The binding site on the bacterial enzyme aminoglycoside N(6')-acetyltransferase type 1 posed a mixed chemical problem. Its largely helical surface set aromatic and aliphatic side chains among both acids and bases, so a binder had to cover nonpolar groups while accommodating charges of either sign.

Target sequence: MKIEIRQARERDYFDWIEMRKRLWPEASFDELKDLLHLKKAKDFVCYFAEVDGKLAGFIEIALRPYANGCSSSPVAFVEGIWVDEAFQKQGVGRMLAAKAEEWTRSHGIKELGSDTRIESEQSIHAHKKWGFIETERVVYFRKDTS

Starting binder, an 85-residue minibinder: MTPNEYYQTTLMLLRKYGLGANADRLEDFMNKTPPEEINSEFMIHAIQQVIEILEEQLRDSTDPKYRKGLKKAIKDLKALHASMQ

Predicted starting complex, target first:
Amino acid sequence: MKIEIRQARERDYFDWIEMRKRLWPEASFDELKDLLHLKKAKDFVCYFAEVDGKLAGFIEIALRPYANGCSSSPVAFVEGIWVDEAFQKQGVGRMLAAKAEEWTRSHGIKELGSDTRIESEQSIHAHKKWGFIETERVVYFRKDTS
Amino acid sequence: MTPNEYYQTTLMLLRKYGLGANADRLEDFMNKTPPEEINSEFMIHAIQQVIEILEEQLRDSTDPKYRKGLKKAIKDLKALHASMQ
């Protein structure tokens, strides 16, 4: 079994969208437009994981001005990470997270933030295995102003 | 034109210029997309992504016949895309 991490390219757009829909099944088709923008962004990167040449998962990392639980500004942040169920528990997520650390260091940044839902015990455990430290739990509020 | 007509025209242009593999990939993607999501705005962005894929293939290719097909498809797809704006 050979795990390879590579950067997403234009040829990957349809595969990228398909994987994003697995992570965010409620996402609208506006993601097609978002990917066109994100591919050009200097403060964003997407890496794919391949296992024996098959797409197994992806990670998206962006620079944020701030993130809860971090003290750096700007700070690198995992905007999304997904590993196909068929390839879970084989080190794919760990290698994607390690590539994100590498990208973070290449920008001179010393913190990589992430978040997950408090109900998602699997994701919480995975982050800890990838070397993240749980910092805080937050409640988000919204008031509609239309 | 309807979103389906834009989609079928895109497939036709790709196949016309010898880009059947690109047409097949787009067809697979569209078959997996819920029909209620496929409207004019969706097709505008999907065609733009096809154009960018072909532009990468053009940058990576050295075969003159393949490059000629790519250039023609890109030209016609850009015209199609512009007509949707």

In the starting model, binder helix 2 lay against target F14, I17 and E18, while helix 3 ran from target F29 past L32, L36 and Y13 to R9. All structures and binding outcomes came from computational prediction, and none was measured experimentally. Each mutant was made from, and compared with, the best design so far, termed the incumbent.

## Mutant 1: D28E and N39T

D28E with N39T was disfavored by the calculation. Binder D28 had sat near the like charge of target E18, whereas E28 made no persistent contact, and neither did loop position 39 before or after. Easing that repulsion should have helped, so these contacts did not explain the result.

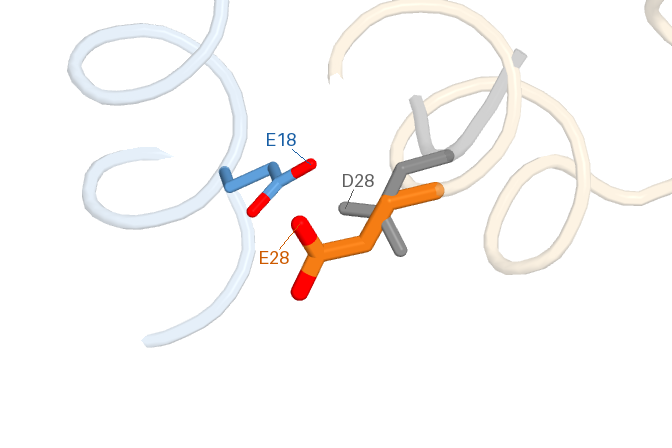
D28E near target E18, with the old side chain in gray, the new one in orange and target residues in blue. Dashes in these pictures mark polar contacts in a single prediction; the discussion ignores those that don't recur across predictions.

## Mutant 2: T33V and I44K

T33V with I44K gave stronger predicted binding and became the incumbent. In the binder loop, T33 had grazed target K21, whereas V33 packed against target F29, as binder F29 and P34 now did too. Position 44 stayed off the interface. Nonpolar cover for the target ring plausibly helped, although neither mutation was tested alone.

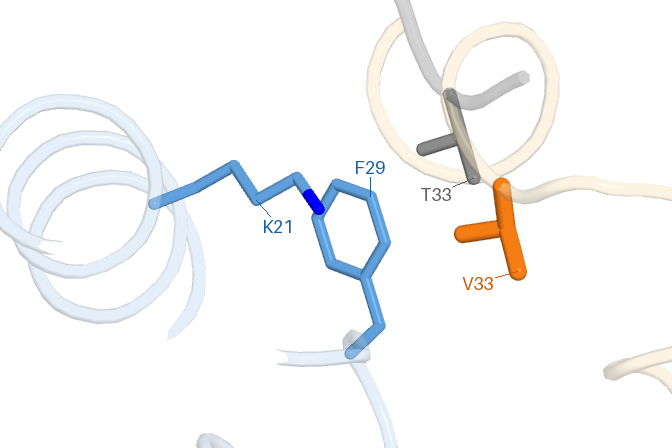
T33V with target K21 and F29.

## Mutant 3: F29L and D60Q

Predicted binding was much weaker for F29L with D60Q, and no reliable complex was obtained. Binder F29 in helix 2 had contacted target F14, I17, E18 and F29, while D60 in helix 3 had paired with target R9. Either the lost ring or the lost charge could have been responsible.

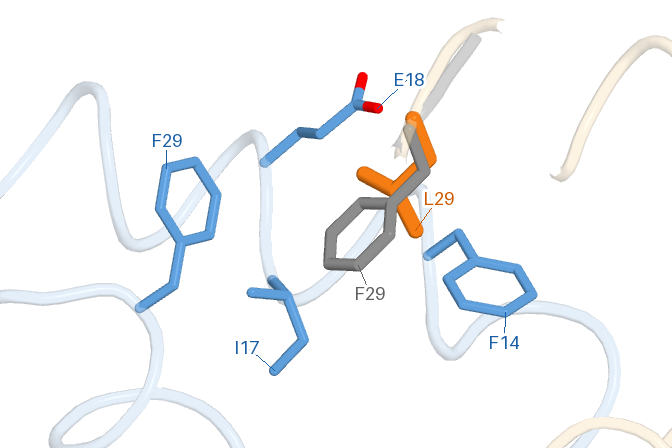
F29L laid onto the incumbent's pose, with target F14, I17, E18 and F29.

## Mutant 4: K32V and I53G

The calculation strongly disfavored K32V with I53G and could not place the binder with confidence. Binder K32 had formed a salt bridge with target E18, and I53 had rested on target R11 and F14. Valine cannot pair with an acid, and glycine both removes packing and tends to destabilize helices.

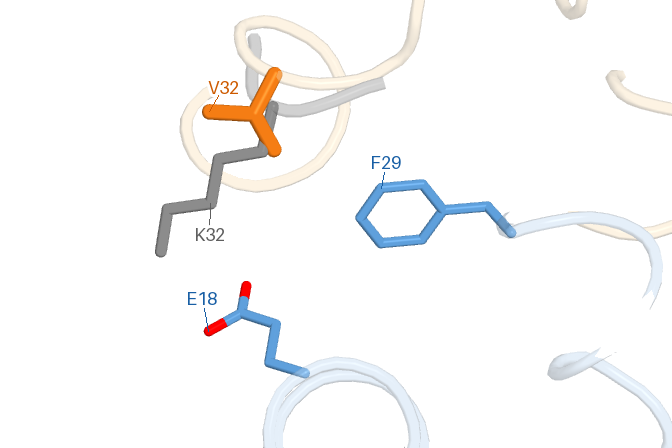
K32V laid onto the incumbent's pose, with target E18 and F29.

## Mutant 5: Q49I

Q49I made predicted binding much stronger and was carried forward. In the incumbent, this helix 3 glutamine had packed only against target Y13; isoleucine reached target Y13, F14, L32 and L36. A branched side chain probably suited this hydrophobic patch better than a polar amide did.

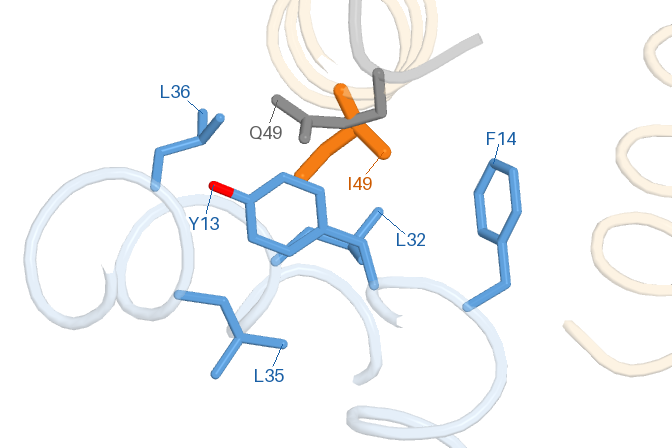
Q49I with target Y13, F14, L32, L35 and L36.

## Mutant 6: E56V

E56V was strongly disfavored by the calculation. Binder E56 in helix 3 had formed a salt bridge with target R9 and a hydrogen bond to the target R11 backbone. Valine kept only packing against target E10, and neighboring salt bridges also disappeared, suggesting that the carboxylate anchored this end of the helix.

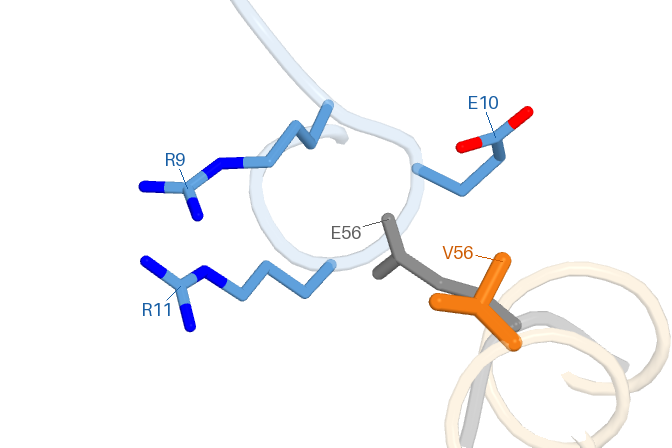
E56V with target R9, E10 and R11.

## Mutant 7: R25K and F29L

For R25K with F29L, predicted binding was much weaker. Binder R25 in helix 2 had bridged target D15 and E18, but lysine paired only with D15. Leucine lost the phenylalanine's contacts with target I17 and L32. Both mutations preserved chemical class yet covered less of the site, and their effects could not be separated.

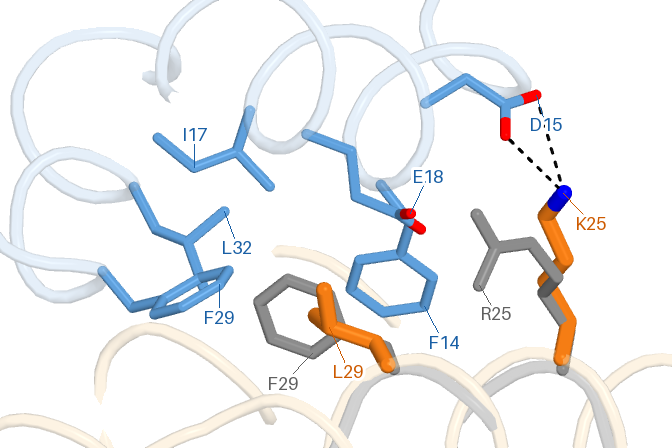
F29L and R25K with target F14, D15, I17, E18, F29 and L32.

## Mutant 8: Q48I

Q48I left predicted binding essentially unchanged, and the incumbent stood. Both side chains packed against target L36 from helix 3, so the added hydrophobicity apparently found nothing further to cover.

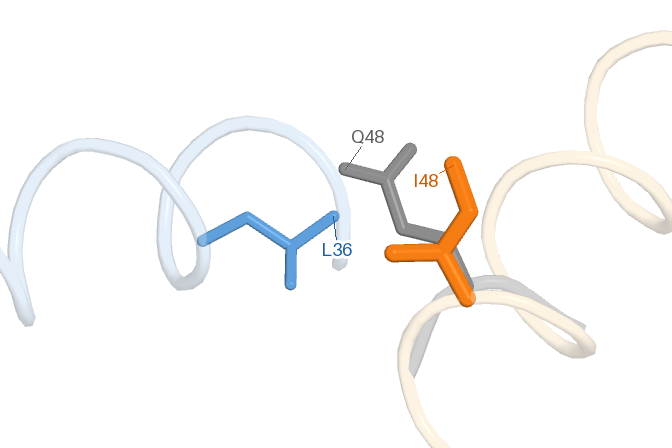
Q48I with target L36.

## Mutant 9: F29Y and E52S

The combination of F29Y and E52S was disfavored by the calculation. Tyrosine, with its added hydroxyl, no longer reached target F29 or L32. In helix 3, serine still touched target Y13 but lost the glutamate's hydrogen bond to it, along with packing on target L36 and a salt bridge to target K40. Either change may have mattered.

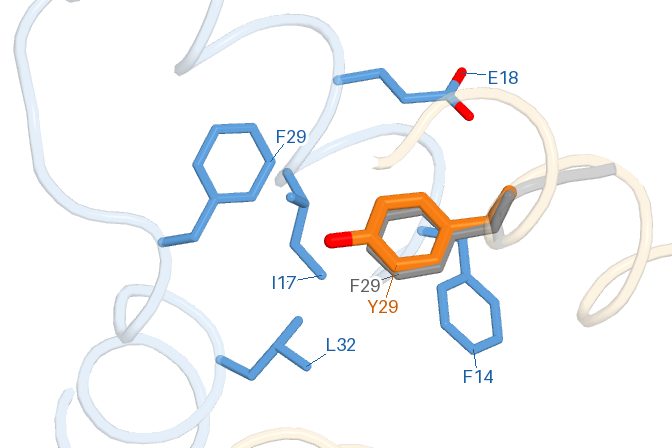
F29Y with target F14, I17, E18, F29 and L32.

## Mutant 10: R25V and F42Y

R25V with F42Y was heavily disfavored, and the calculation gave no dependable binding geometry. Valine could not reproduce the salt bridges from binder R25 to target D15 and E18. Tyrosine added a polar group where binder F42, in helix 3, had lain against target F29, D30 and L32.

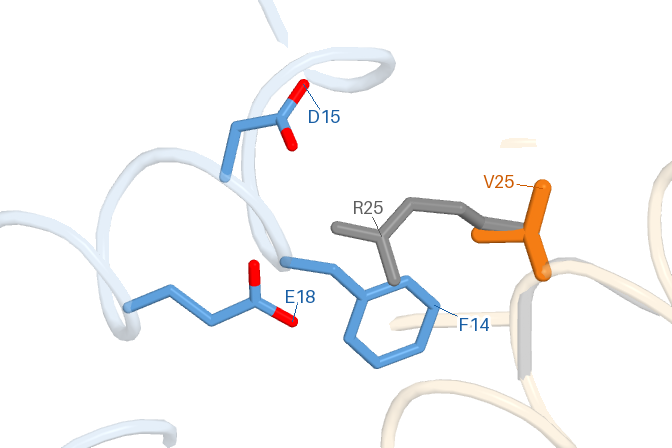
R25V laid onto the incumbent's pose, with target F14, D15 and E18.

## Mutant 11: E37A and E56N

Much weaker predicted binding followed E37A with E56N. Alanine gave up the hydrogen bonds from binder loop residue E37 to target S28 and the target F29 backbone. Neutral N56 only brushed target R9, E10 and R11, consistent with a need for negative charge there, although E37A may also have contributed.

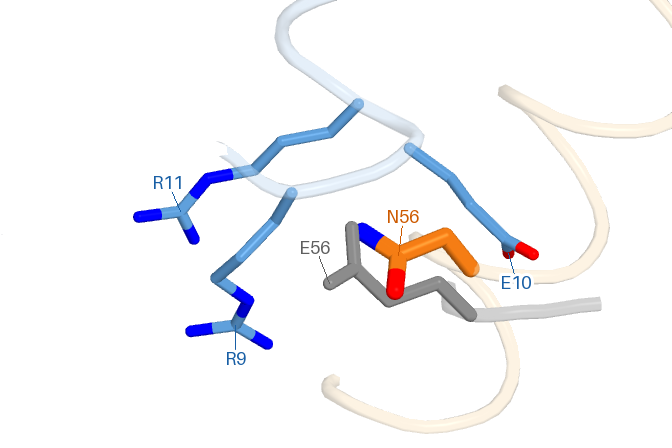
E56N with target R9, E10 and R11.

## Mutant 12: E41T

E41T was neither favored nor disfavored by the calculation and was not retained. Binder E41 in helix 3 had lain near the like charge of target D30, which threonine scarcely touched. That repulsion appeared to cost little.

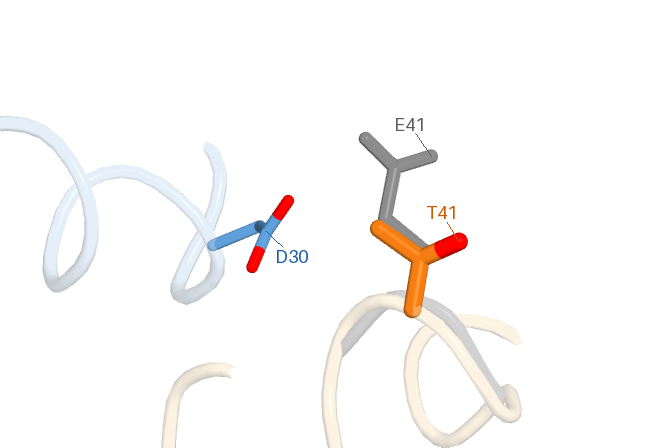
E41T with target D30.

## Mutant 13: H45L and Q48I

Predicted binding was weaker when H45L accompanied Q48I. Leucine, in helix 3, packed against target L32 and K33 but could not keep the histidine's hydrogen bond to target D30. Binder I48 still contacted target L36, and because Q48I alone had been neutral, H45L was the likelier cause.

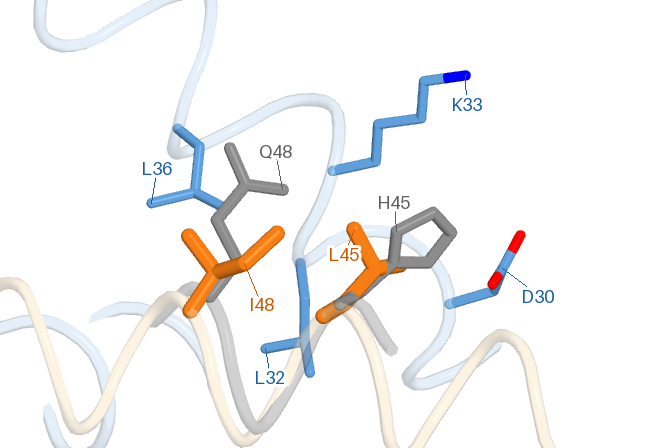
H45L and Q48I with target D30, L32, K33 and L36.

## Mutant 14: I49T

I49T made no appreciable difference to predicted binding, so isoleucine stayed. Threonine lost target L32 and L36 but kept Y13 and F14, and binder V50 gained contact with target F14. Both side chains are beta-branched, suggesting that compact packing against the aromatic pair mattered more than reaching the leucines.

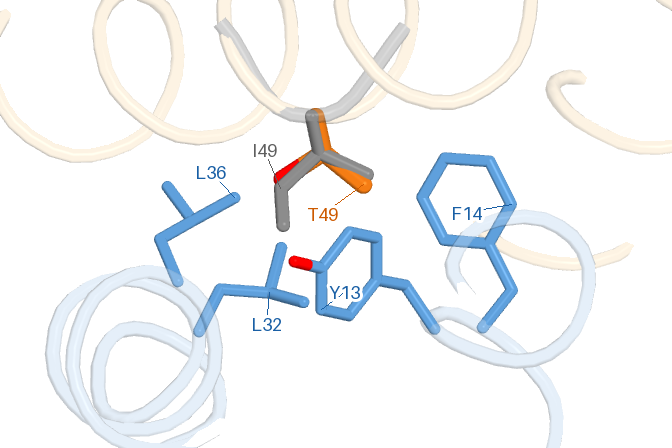
I49T with target Y13, F14, L32 and L36.

## Mutant 15: E37D and E56D

With E37D and E56D, predicted binding stayed about level, and the incumbent was kept. Binder D37 lost the glutamate's hydrogen bonds, but D56 retained the salt bridge to target R9 and added one to target R11. Charge seemed more important than length at position 56, though a gain there might have masked a loss at 37.

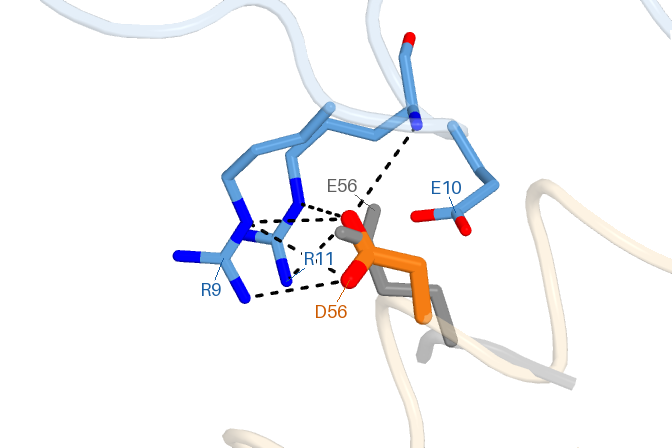
E56D with target R9, E10 and R11.

## Mutant 16: I49E

The calculation strongly disfavored I49E. Glutamate kept target Y13 and found a salt bridge with target K39, but lost target F14, L32 and L36 and approached the like charge of target E10. The new ion pair probably could not offset placing a charge at a hydrophobic patch.

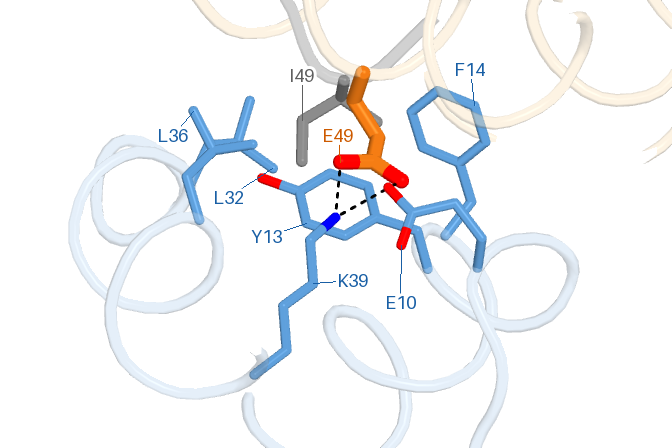
I49E with target E10, Y13, F14, L32, L36 and K39.

## Mutant 17: K32A and H45W

K32A with H45W weakened predicted binding. Alanine removed the salt bridge to target E18. Tryptophan reached target I17 and hydrogen-bonded to the target K33 backbone, but the bond to target D30 was gone. The extra bulk apparently did not compensate for these polar losses.

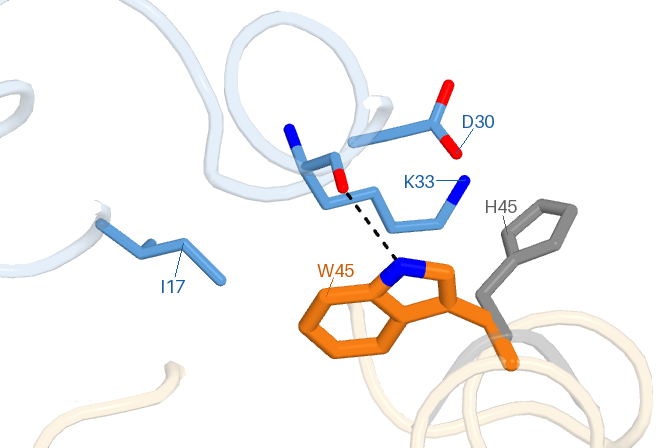
H45W with target I17, D30 and K33.

## Mutant 18: E52D and D60P

E52D with D60P resulted in much weaker predicted binding. The shorter D52 packed only against target E10, abandoning target Y13, L36 and K40. Proline removed the salt bridge to target R9 and may have distorted helix 3, so neither mutation could be singled out.

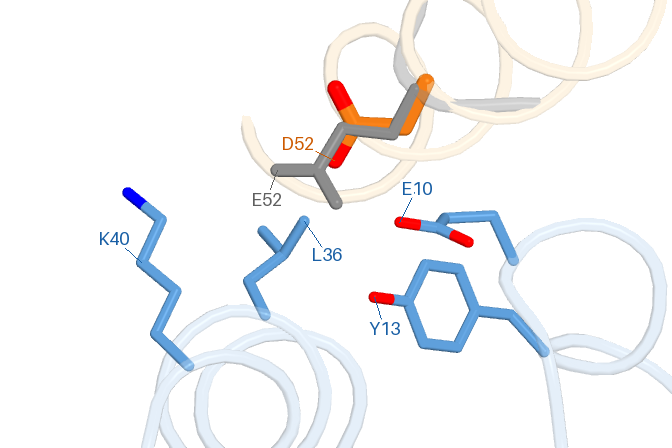
E52D with target E10, Y13, L36 and K40.

## Mutant 19: F42Q and H45F

F42Q together with H45F was disfavored by the calculation. Glutamine kept target F29 but lost D30 and L32. Binder F45 spread across target I17, F29, K33 and L36, yet like leucine and tryptophan it made no hydrogen bond to target D30, a possible shared cause that F42Q confounded here.

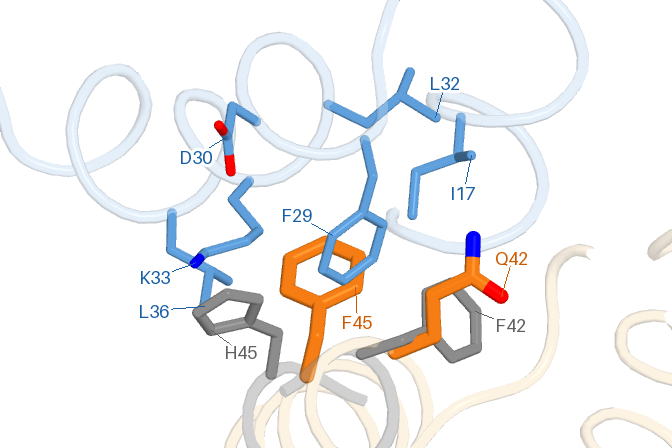
H45F and F42Q with target I17, F29, D30, L32, K33 and L36.

## The final design and what the site favored

The best design was mutant 5, carrying T33V, I44K and Q49I. Its interface was modelled with confidence, and its predicted binding was much stronger than that of the starting binder.

Final sequence: MTPNEYYQTTLMLLRKYGLGANADRLEDFMNKVPPEEINSEFMKHAIQIVIEILEEQLRDSTDPKYRKGLKKAIKDLKALHASMQ

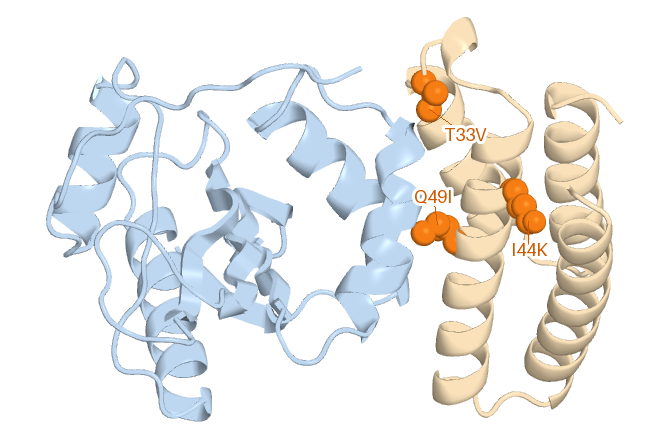
The final complex, with the target in pale blue, the binder in pale orange and side chains differing from the start as orange spheres.

Single mutations gave the clearest guidance. The predictions favored an uncharged, branched side chain at binder position 49, isoleucine or threonine, against target Y13 and F14. They also favored an acid at position 56 facing target R9 and R11. Positions 41 and 48 tolerated the substitutions tried.

Paired mutations supported the rest less directly. The predictions favored nonpolar packing by binder F29, V33, F42 and I53 across target F14, I17, F29 and L32. Around that core, they favored basic R25 and K32 toward target D15 and E18, H45 as a hydrogen-bond partner for target D30, a full-length glutamate at 52 reaching target Y13 and K40, and an acid at 60 beside target R9. The changes to avoid, by the calculation, were a negative charge at 49, loss of the charge at 56, a smaller side chain at 29, and trading the polar contact at 45 for hydrophobic bulk.